A nanobody against a DUF3892 domain protein from Bacillales

The nanobody covers a patch of this DUF3892 domain-containing protein where beta strands meet a helix and nearby loops. The strands present aromatic side chains, the helix lysines and serines, and the loops a mixture of charged and polar groups. All structures here are predicted, and every verdict on binding is computed from them rather than measured.

Target sequence: MSNKWADYLISAVRYHNNEDYIEELAVHVDNGESVGASSSWSRQKVVSSINKGSTFFTIYKQNTQWTKGAKVEVRIIDSENYLRTDSNRIKKDNLGQLPKY

Starting nanobody: QVQLQESGGGLVQAGGSLRLSCAASGRTFDIIIMGWFRQAPGKEREFVAAINWRDGRTNYADSVKGRFTISRDNAKNTVYLQMNSLKPEDTAVYYCAAEDPYSDDPDGLYWGQGTQVTVSS

Structure prediction before any mutation:
Amino acid sequence: MSNKWADYLISAVRYHNNEDYIEELAVHVDNGESVGASSSWSRQKVVSSINKGSTFFTIYKQNTQWTKGAKVEVRIIDSENYLRTDSNRIKKDNLGQLPKY
Amino acid sequence: QVQLQESGGGLVQAGGSLRLSCAASGRTFDIIIMGWFRQAPGKEREFVAAINWRDGRTNYADSVKGRFTISRDNAKNTVYLQMNSLKPEDTAVYYCAAEDPYSDDPDGLYWGQGTQVTVSS
Repeated sequence: MSNKWADYLISAVRYHNNEDYIEELAVHVDNGESVGASSSWSRQKVVSSINKGSTFFTIYKQNTQWTKGAKVEVRIIDSENYLRTDSNRIKKDNLGQLPKY
Repeated sequence: QVQLQESGGGLVQAGGSLRLSCAASGRTFDIIIMGWFRQAPGKEREFVAAINWRDGRTNYADSVKGRFTISRDNAKNTVYLQMNSLKPEDTAVYYCAAEDPYSDDPDGLYWGQGTQVTVSS
């Protein structure tokens, strides 16, 4: 069954020291019927991909299945890009409570 | 590695048209998005247009929307940029770029060498 949520899915994050910015993300291609293996994307690669029109959702593993999270967007605050799943204008990346790696 | 070869740049009068091509070779199976950026002298490289290689969905910068059309030929691993109604401010080096979800490049993009487009008034 085809159930594509986005172009890409994010399952985990690695933060910088201050946890204001994400350094890397575990990104999967959404194949519709399955979630493929992850690869590590830089923060800049994700921002660039979103700006080129790709869609990203967070995903969470519950039991043996993936659950759709929230859409990831780029927020511009004081000429800086931030990755967020909400509309808050906080100068901090925040993709919810994804596992850290 | 993925290699990108641009062609089709040149000199054209304002109001004219050009068609750029970008042929991809190497490990192209993993490419999801290809597109074009441009850089005018003294300015930062800026996004122009992109196409999703799997479903054909497109995205354009506001400055070119309605004038430029990106398309693909999957059999030739080639992306085209049809540029119509060209203006002097479109003058730039145009770079083909490819996004590979499994690339180990820190920026995640492969770049071509660029092709000069010059629009005279």

Numbering runs sequentially along each chain, without an antibody scheme. Each trial mutates the nanobody and is compared with the working design, the best so far.

The first trial is p.Pro106Glu, at a CDR3 proline that grazes target Ser42. The mutation is predicted to be harmful. No reliable pose emerges, so the cause is unclear, and the working design stands.

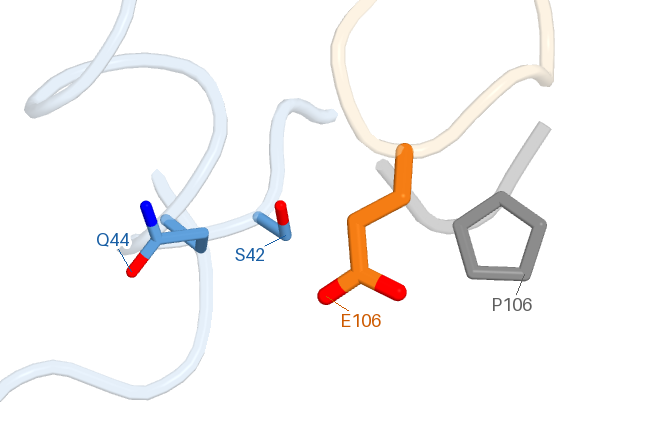
Nanobody p.Pro106Glu near target Ser42 and Gln44, with the old side chain gray, the new one orange and target residues blue. Here and below, any dashes link polar atoms that lie close in one sampled model; the discussion ignores those that don't recur across predictions.

In CDR2, p.Asp55Leu replaces an acid lying close to the like charge of target Asp7. This is predicted to be harmful and is discarded. The variant has no dependable pose, and the contacts do not explain why removing an apparent repulsion should hurt.

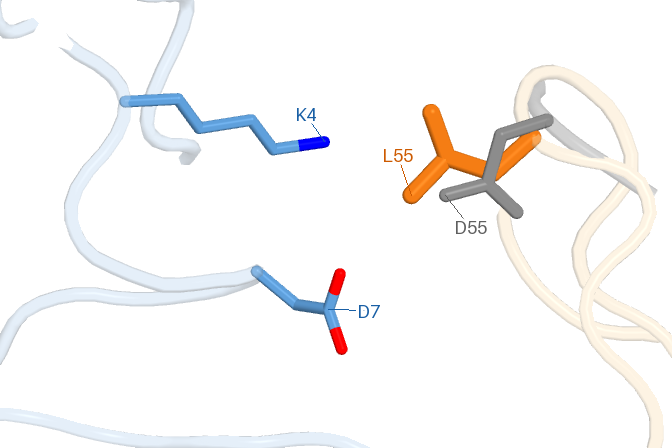
Mutation p.Asp55Leu, overlaid on the earlier pose beside target Lys4 and Asp7.

Mutation p.Pro101Val alters a CDR3 proline that rests against target Tyr8, Val29 and Trp41, its backbone hydrogen-bonding to Ser39 and Trp41. A harmful effect is predicted, and proline stays. The model cannot place the variant with confidence. Valine is also nonpolar, but probably lacks the ring constraint that shapes the loop for this patch.

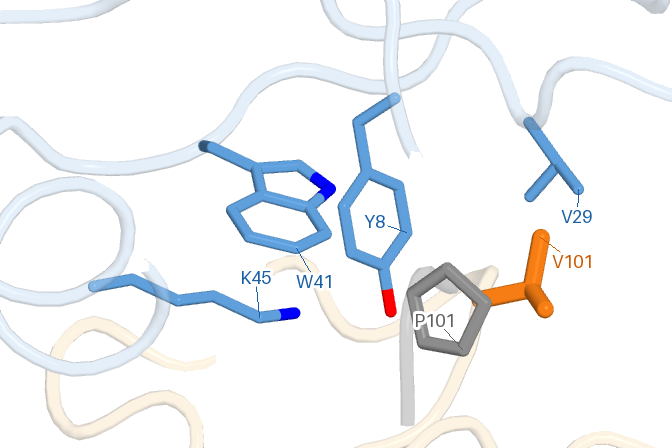
Mutation p.Pro101Val, overlaid on the earlier pose with target Tyr8, Val29, Trp41 and Lys45.

Next door, p.Tyr102Asp removes a ring that only brushes target Val29, Ala37, Ser39 and Lys45. The change is predicted to be harmless, with no gain, and is not kept. The aspartate finds no lasting partner, and gains and losses elsewhere seem to cancel, suggesting that the ring contributes little.

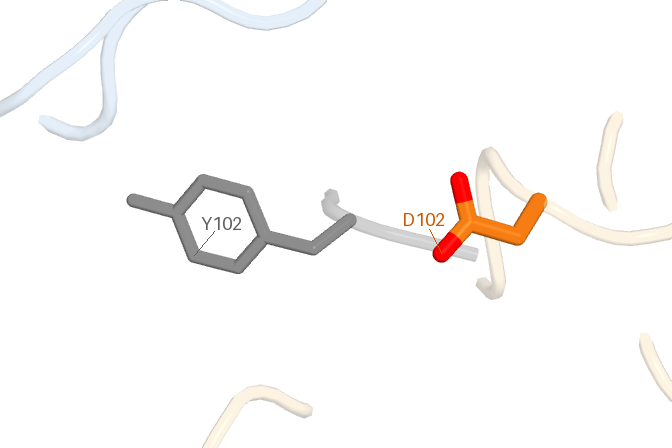
Mutation p.Tyr102Asp, with the old binder overlaid on the new pose and no target residue near enough to draw.

The pair p.Asp104Ser/p.Asp105Glu changes two CDR3 aspartates, neither in steady contact with the target. Together they are predicted to be helpful and enter the working design. Ser104 now lightly meets target Ser40 and Ser42, and Glu105 just reaches target Lys45. Less crowded charge or a longer reach may help, but neither mutation can be credited alone.

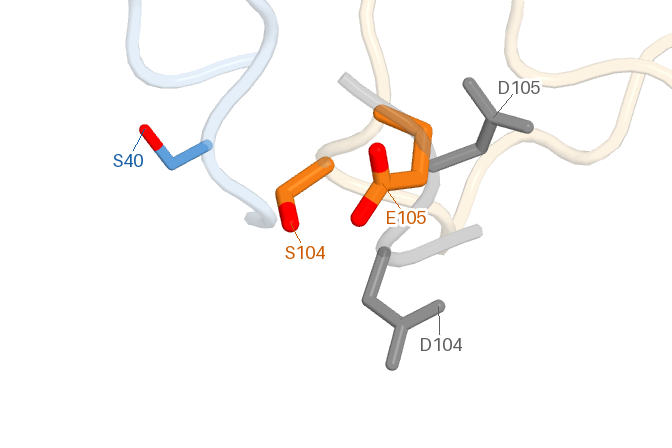
Mutations p.Asp104Ser/p.Asp105Glu near target Ser40.

Mutation p.Arg54Asn shortens a CDR2 residue that hydrogen-bonds to target Asn31. It is predicted to be very harmful and is dropped. No trustworthy pose results. Asparagine may be a poor fit beside this target loop, though the lost bond need not be the cause.

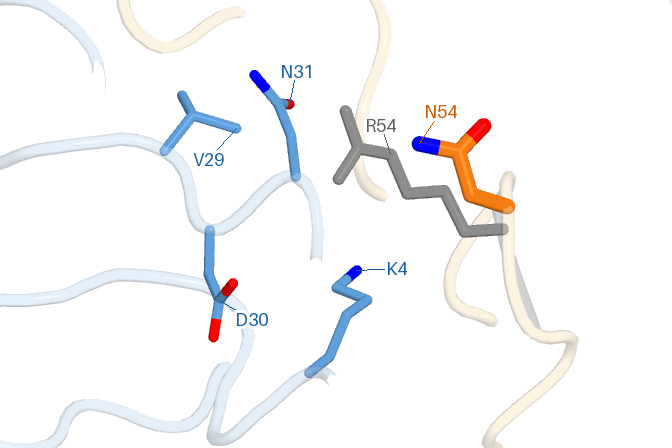
Mutation p.Arg54Asn beside target Lys4, Val29, Asp30 and Asn31.

The next trial returns to p.Pro106Glu, with the proline now skimming target Ser42, Gln44 and Lys45. Here the prediction is strongly harmful, so proline remains. The pose is again uncertain; perhaps the loop in this form needs proline's rigidity.

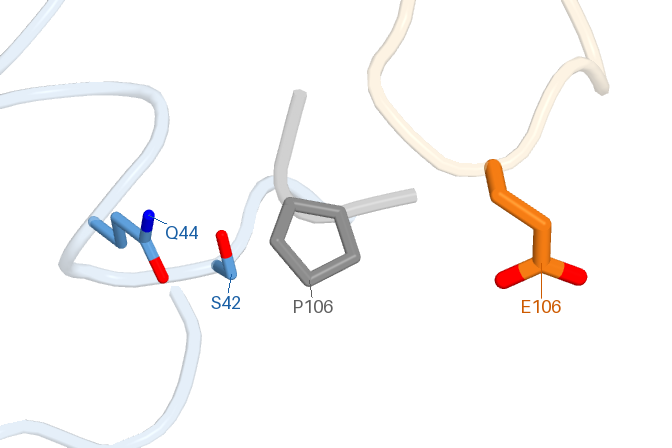
Mutation p.Pro106Glu, overlaid on the earlier pose with target Ser42 and Gln44.

Further along CDR3, p.Leu109Asp puts an acid in place of a leucine in glancing contact with target Lys52. Predicted to be helpful, it joins the working design. Asp109 forms a salt bridge with target Lys45, and nanobody Pro106 gains backbone hydrogen bonds to target Ser42, although nanobody Asn52 loses its bond to target Asp7. A carboxylate plausibly suits the lysine-bearing helix better than a hydrocarbon does.

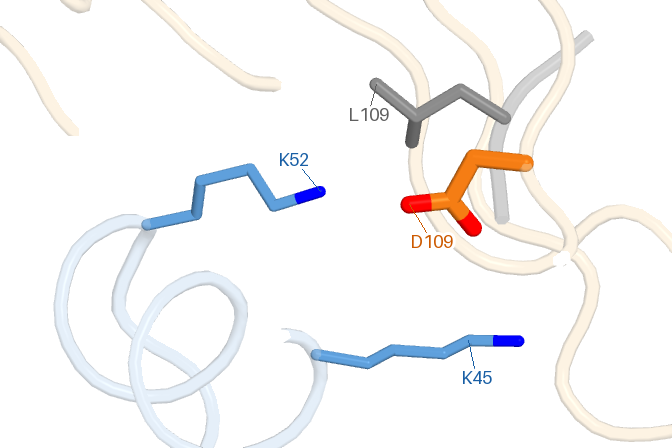
Mutation p.Leu109Asp with target Lys45 and Lys52.

On this background, p.Pro106Glu replaces a proline that lies against target Glu24, Trp41 and Ser42 and bonds to Ser42 through its backbone. This time the mutation is predicted to be helpful, and it is carried forward. Glu106 hydrogen-bonds to target Ser48 and pairs with Lys52, while nanobody Asn52 regains target Asp7. Only Asp109 distinguishes this background from the previous attempt, so its salt bridge may steady the loop enough for glutamate to reach the helix.

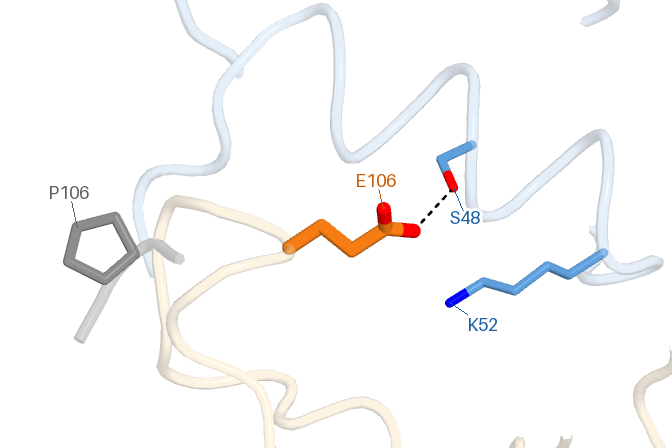
Mutation p.Pro106Glu with target Ser48 and Lys52, the old binder overlaid on the new pose.

Mutation p.Ala50Ile enlarges a CDR2 residue that sits against target Lys52. The larger residue is predicted to be harmful and is set aside. Isoleucine still meets that lysine, but nanobody Pro101 loses target Tyr8, and nanobody Ile32 trades target Asp7 for Val29. The added bulk probably nudges the binder out of its seat.

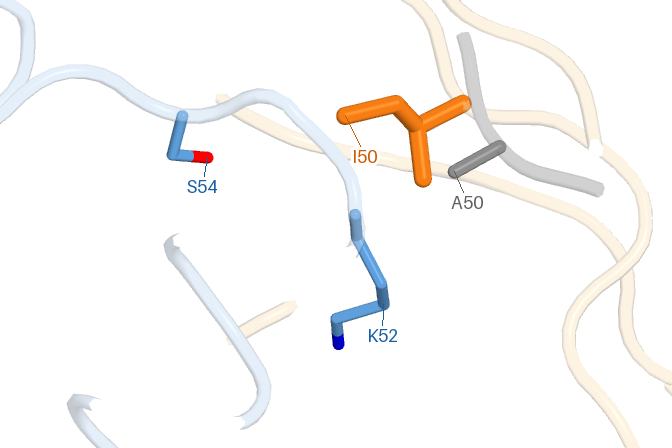
Mutation p.Ala50Ile with target Lys52 and Ser54.

Two CDR2 residues change in p.Arg54Met/p.Asn59Thr. Arg54 hydrogen-bonds to target Asn31 and the Asp30 backbone while pressing on the like-charged Lys4, and Asn59 leans on target Lys52. The pair is predicted to be harmless but no better, and is not adopted. Met54 has no stable contact, whereas Thr59 keeps the packing and adds a bond to the Lys52 backbone. Arginine is thus replaceable here, perhaps because relieved repulsion or the new bond offsets its loss.

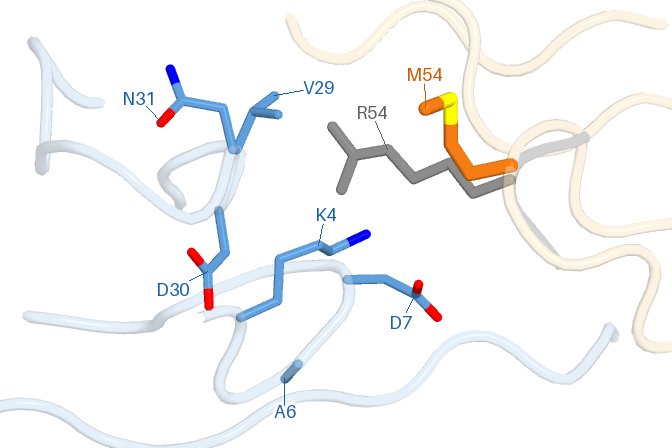
Mutation p.Arg54Met near target Lys4, Asp7, Asp30 and Asn31.

With p.Tyr102Gln, the trial revisits a tyrosine now at the fringe of target Ser39. The predicted effect is neutral, and tyrosine stays. Glutamine makes the same faint contact, and nanobody Arg54 gains a salt bridge with target Asp7. As with aspartate, the ring appears dispensable.

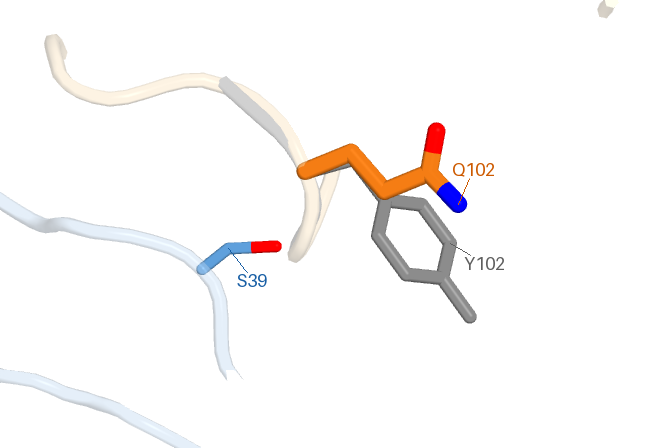
Mutation p.Tyr102Gln beside target Ser39.

Mutation p.Glu99Asp trims one methylene from a CDR3 residue that hydrogen-bonds to target Tyr8 and Ser49, lies against Tyr8 and Trp41, and forms a salt bridge with Lys52. This small edit is predicted to be severely harmful and is rejected. Aspartate retains Ser49 and Lys52 but loses both aromatic residues. Charge alone seems insufficient: it probably takes glutamate's length to span helix and strands.

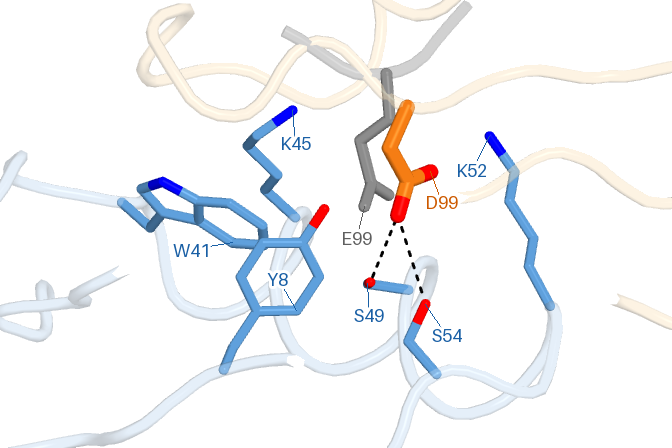
Mutation p.Glu99Asp among target Tyr8, Trp41, Ser49 and Lys52.

The combination p.Glu99Asp/p.Tyr102Gly shortens that same well-connected glutamate and removes the side chain grazing target Ser39. It too is predicted to be very harmful and is not retained. No convincing pose remains. Asp99 could account for the damage, and any further cost of a flexible glycine cannot be separated out.

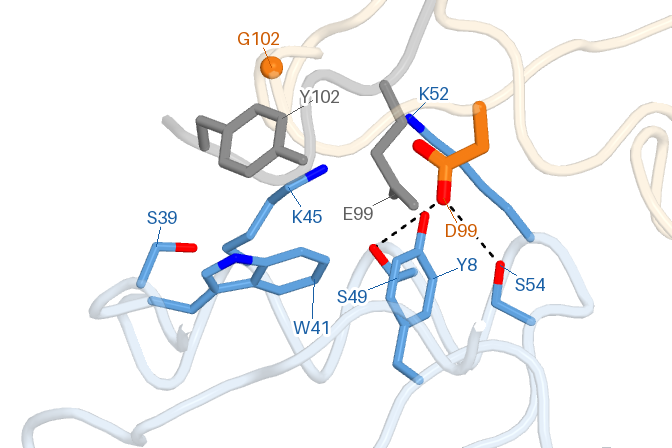
Mutations p.Glu99Asp/p.Tyr102Gly with target Tyr8, Ser39, Trp41, Ser49 and Lys52.

Mutation p.Glu106Arg reverses the charge of the residue bonded to target Ser48 and Lys52. The reversal is predicted to be harmful, so glutamate is kept. Arginine loses both bonds and only brushes target Lys45 and Ser48, as might be expected of a cation facing lysines.

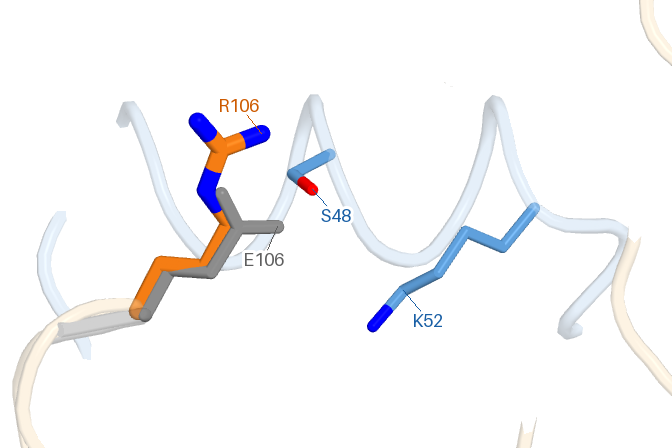
Mutation p.Glu106Arg with target Ser48 and Lys52.

In CDR3, p.Ser103Pro replaces a serine whose backbone hydrogen-bonds to target Lys45. The proline is predicted to be harmful and is left out. It settles against target Trp41 and Lys45, but that hydrogen bond disappears, as do nanobody Ser104's backbone pairing with target Ser42 and Pro101's contact with target Tyr8. The ring likely distorts a stretch that binds through its main chain.

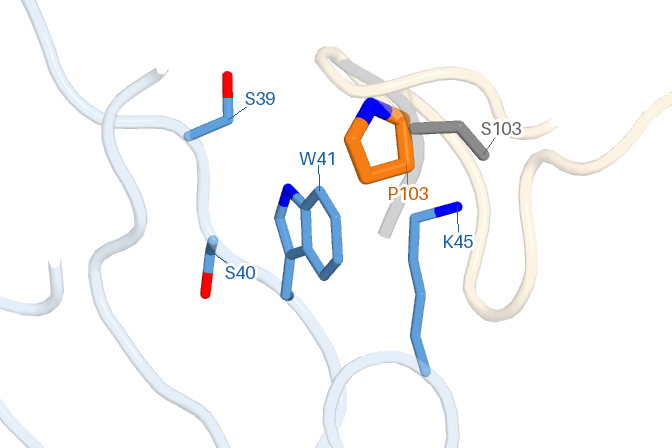
Mutation p.Ser103Pro near target Ser39, Ser40, Trp41 and Lys45.

The best design overall carries p.Asp104Ser/p.Asp105Glu/p.Pro106Glu/p.Leu109Asp, all in CDR3. It is predicted to bind far better than the start, and its interface is modelled with confidence.

Final nanobody: QVQLQESGGGLVQAGGSLRLSCAASGRTFDIIIMGWFRQAPGKEREFVAAINWRDGRTNYADSVKGRFTISRDNAKNTVYLQMNSLKPEDTAVYYCAAEDPYSSEEDGDYWGQGTQVTVSS

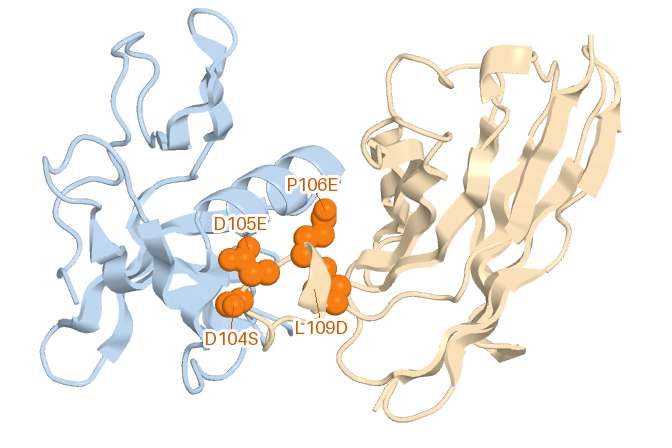
The final complex, with the target pale blue, the nanobody pale orange and side chains that differ from the start as orange spheres.

The predictions favor a binder that offers acids to the target's helix and a close fit to its strands. Nanobody Glu99 spans target Tyr8, Trp41, Ser49 and Lys52, and Pro101 covers target Tyr8 and Val29. Nanobody Asp109 pairs with target Lys45, and Glu106, favored only once Asp109 is present, engages target Ser48 and Lys52. Nanobody Ser103 and Ser104 supply backbone bonds to target Lys45 and Ser42, with Glu105 also bonding to Ser42. Around these, nanobody Phe37, Phe47 and a small Ala50 enclose target Lys52, while Asn52 and Arg57 hold target Asp7.

Nanobody position 102 tolerates polar substitutes. The predictions disfavor a shorter acid at 99, valine at 101, proline at 103, positive charge at 106, extra bulk at 50 and, for less clear reasons, asparagine at 54 and leucine at 55.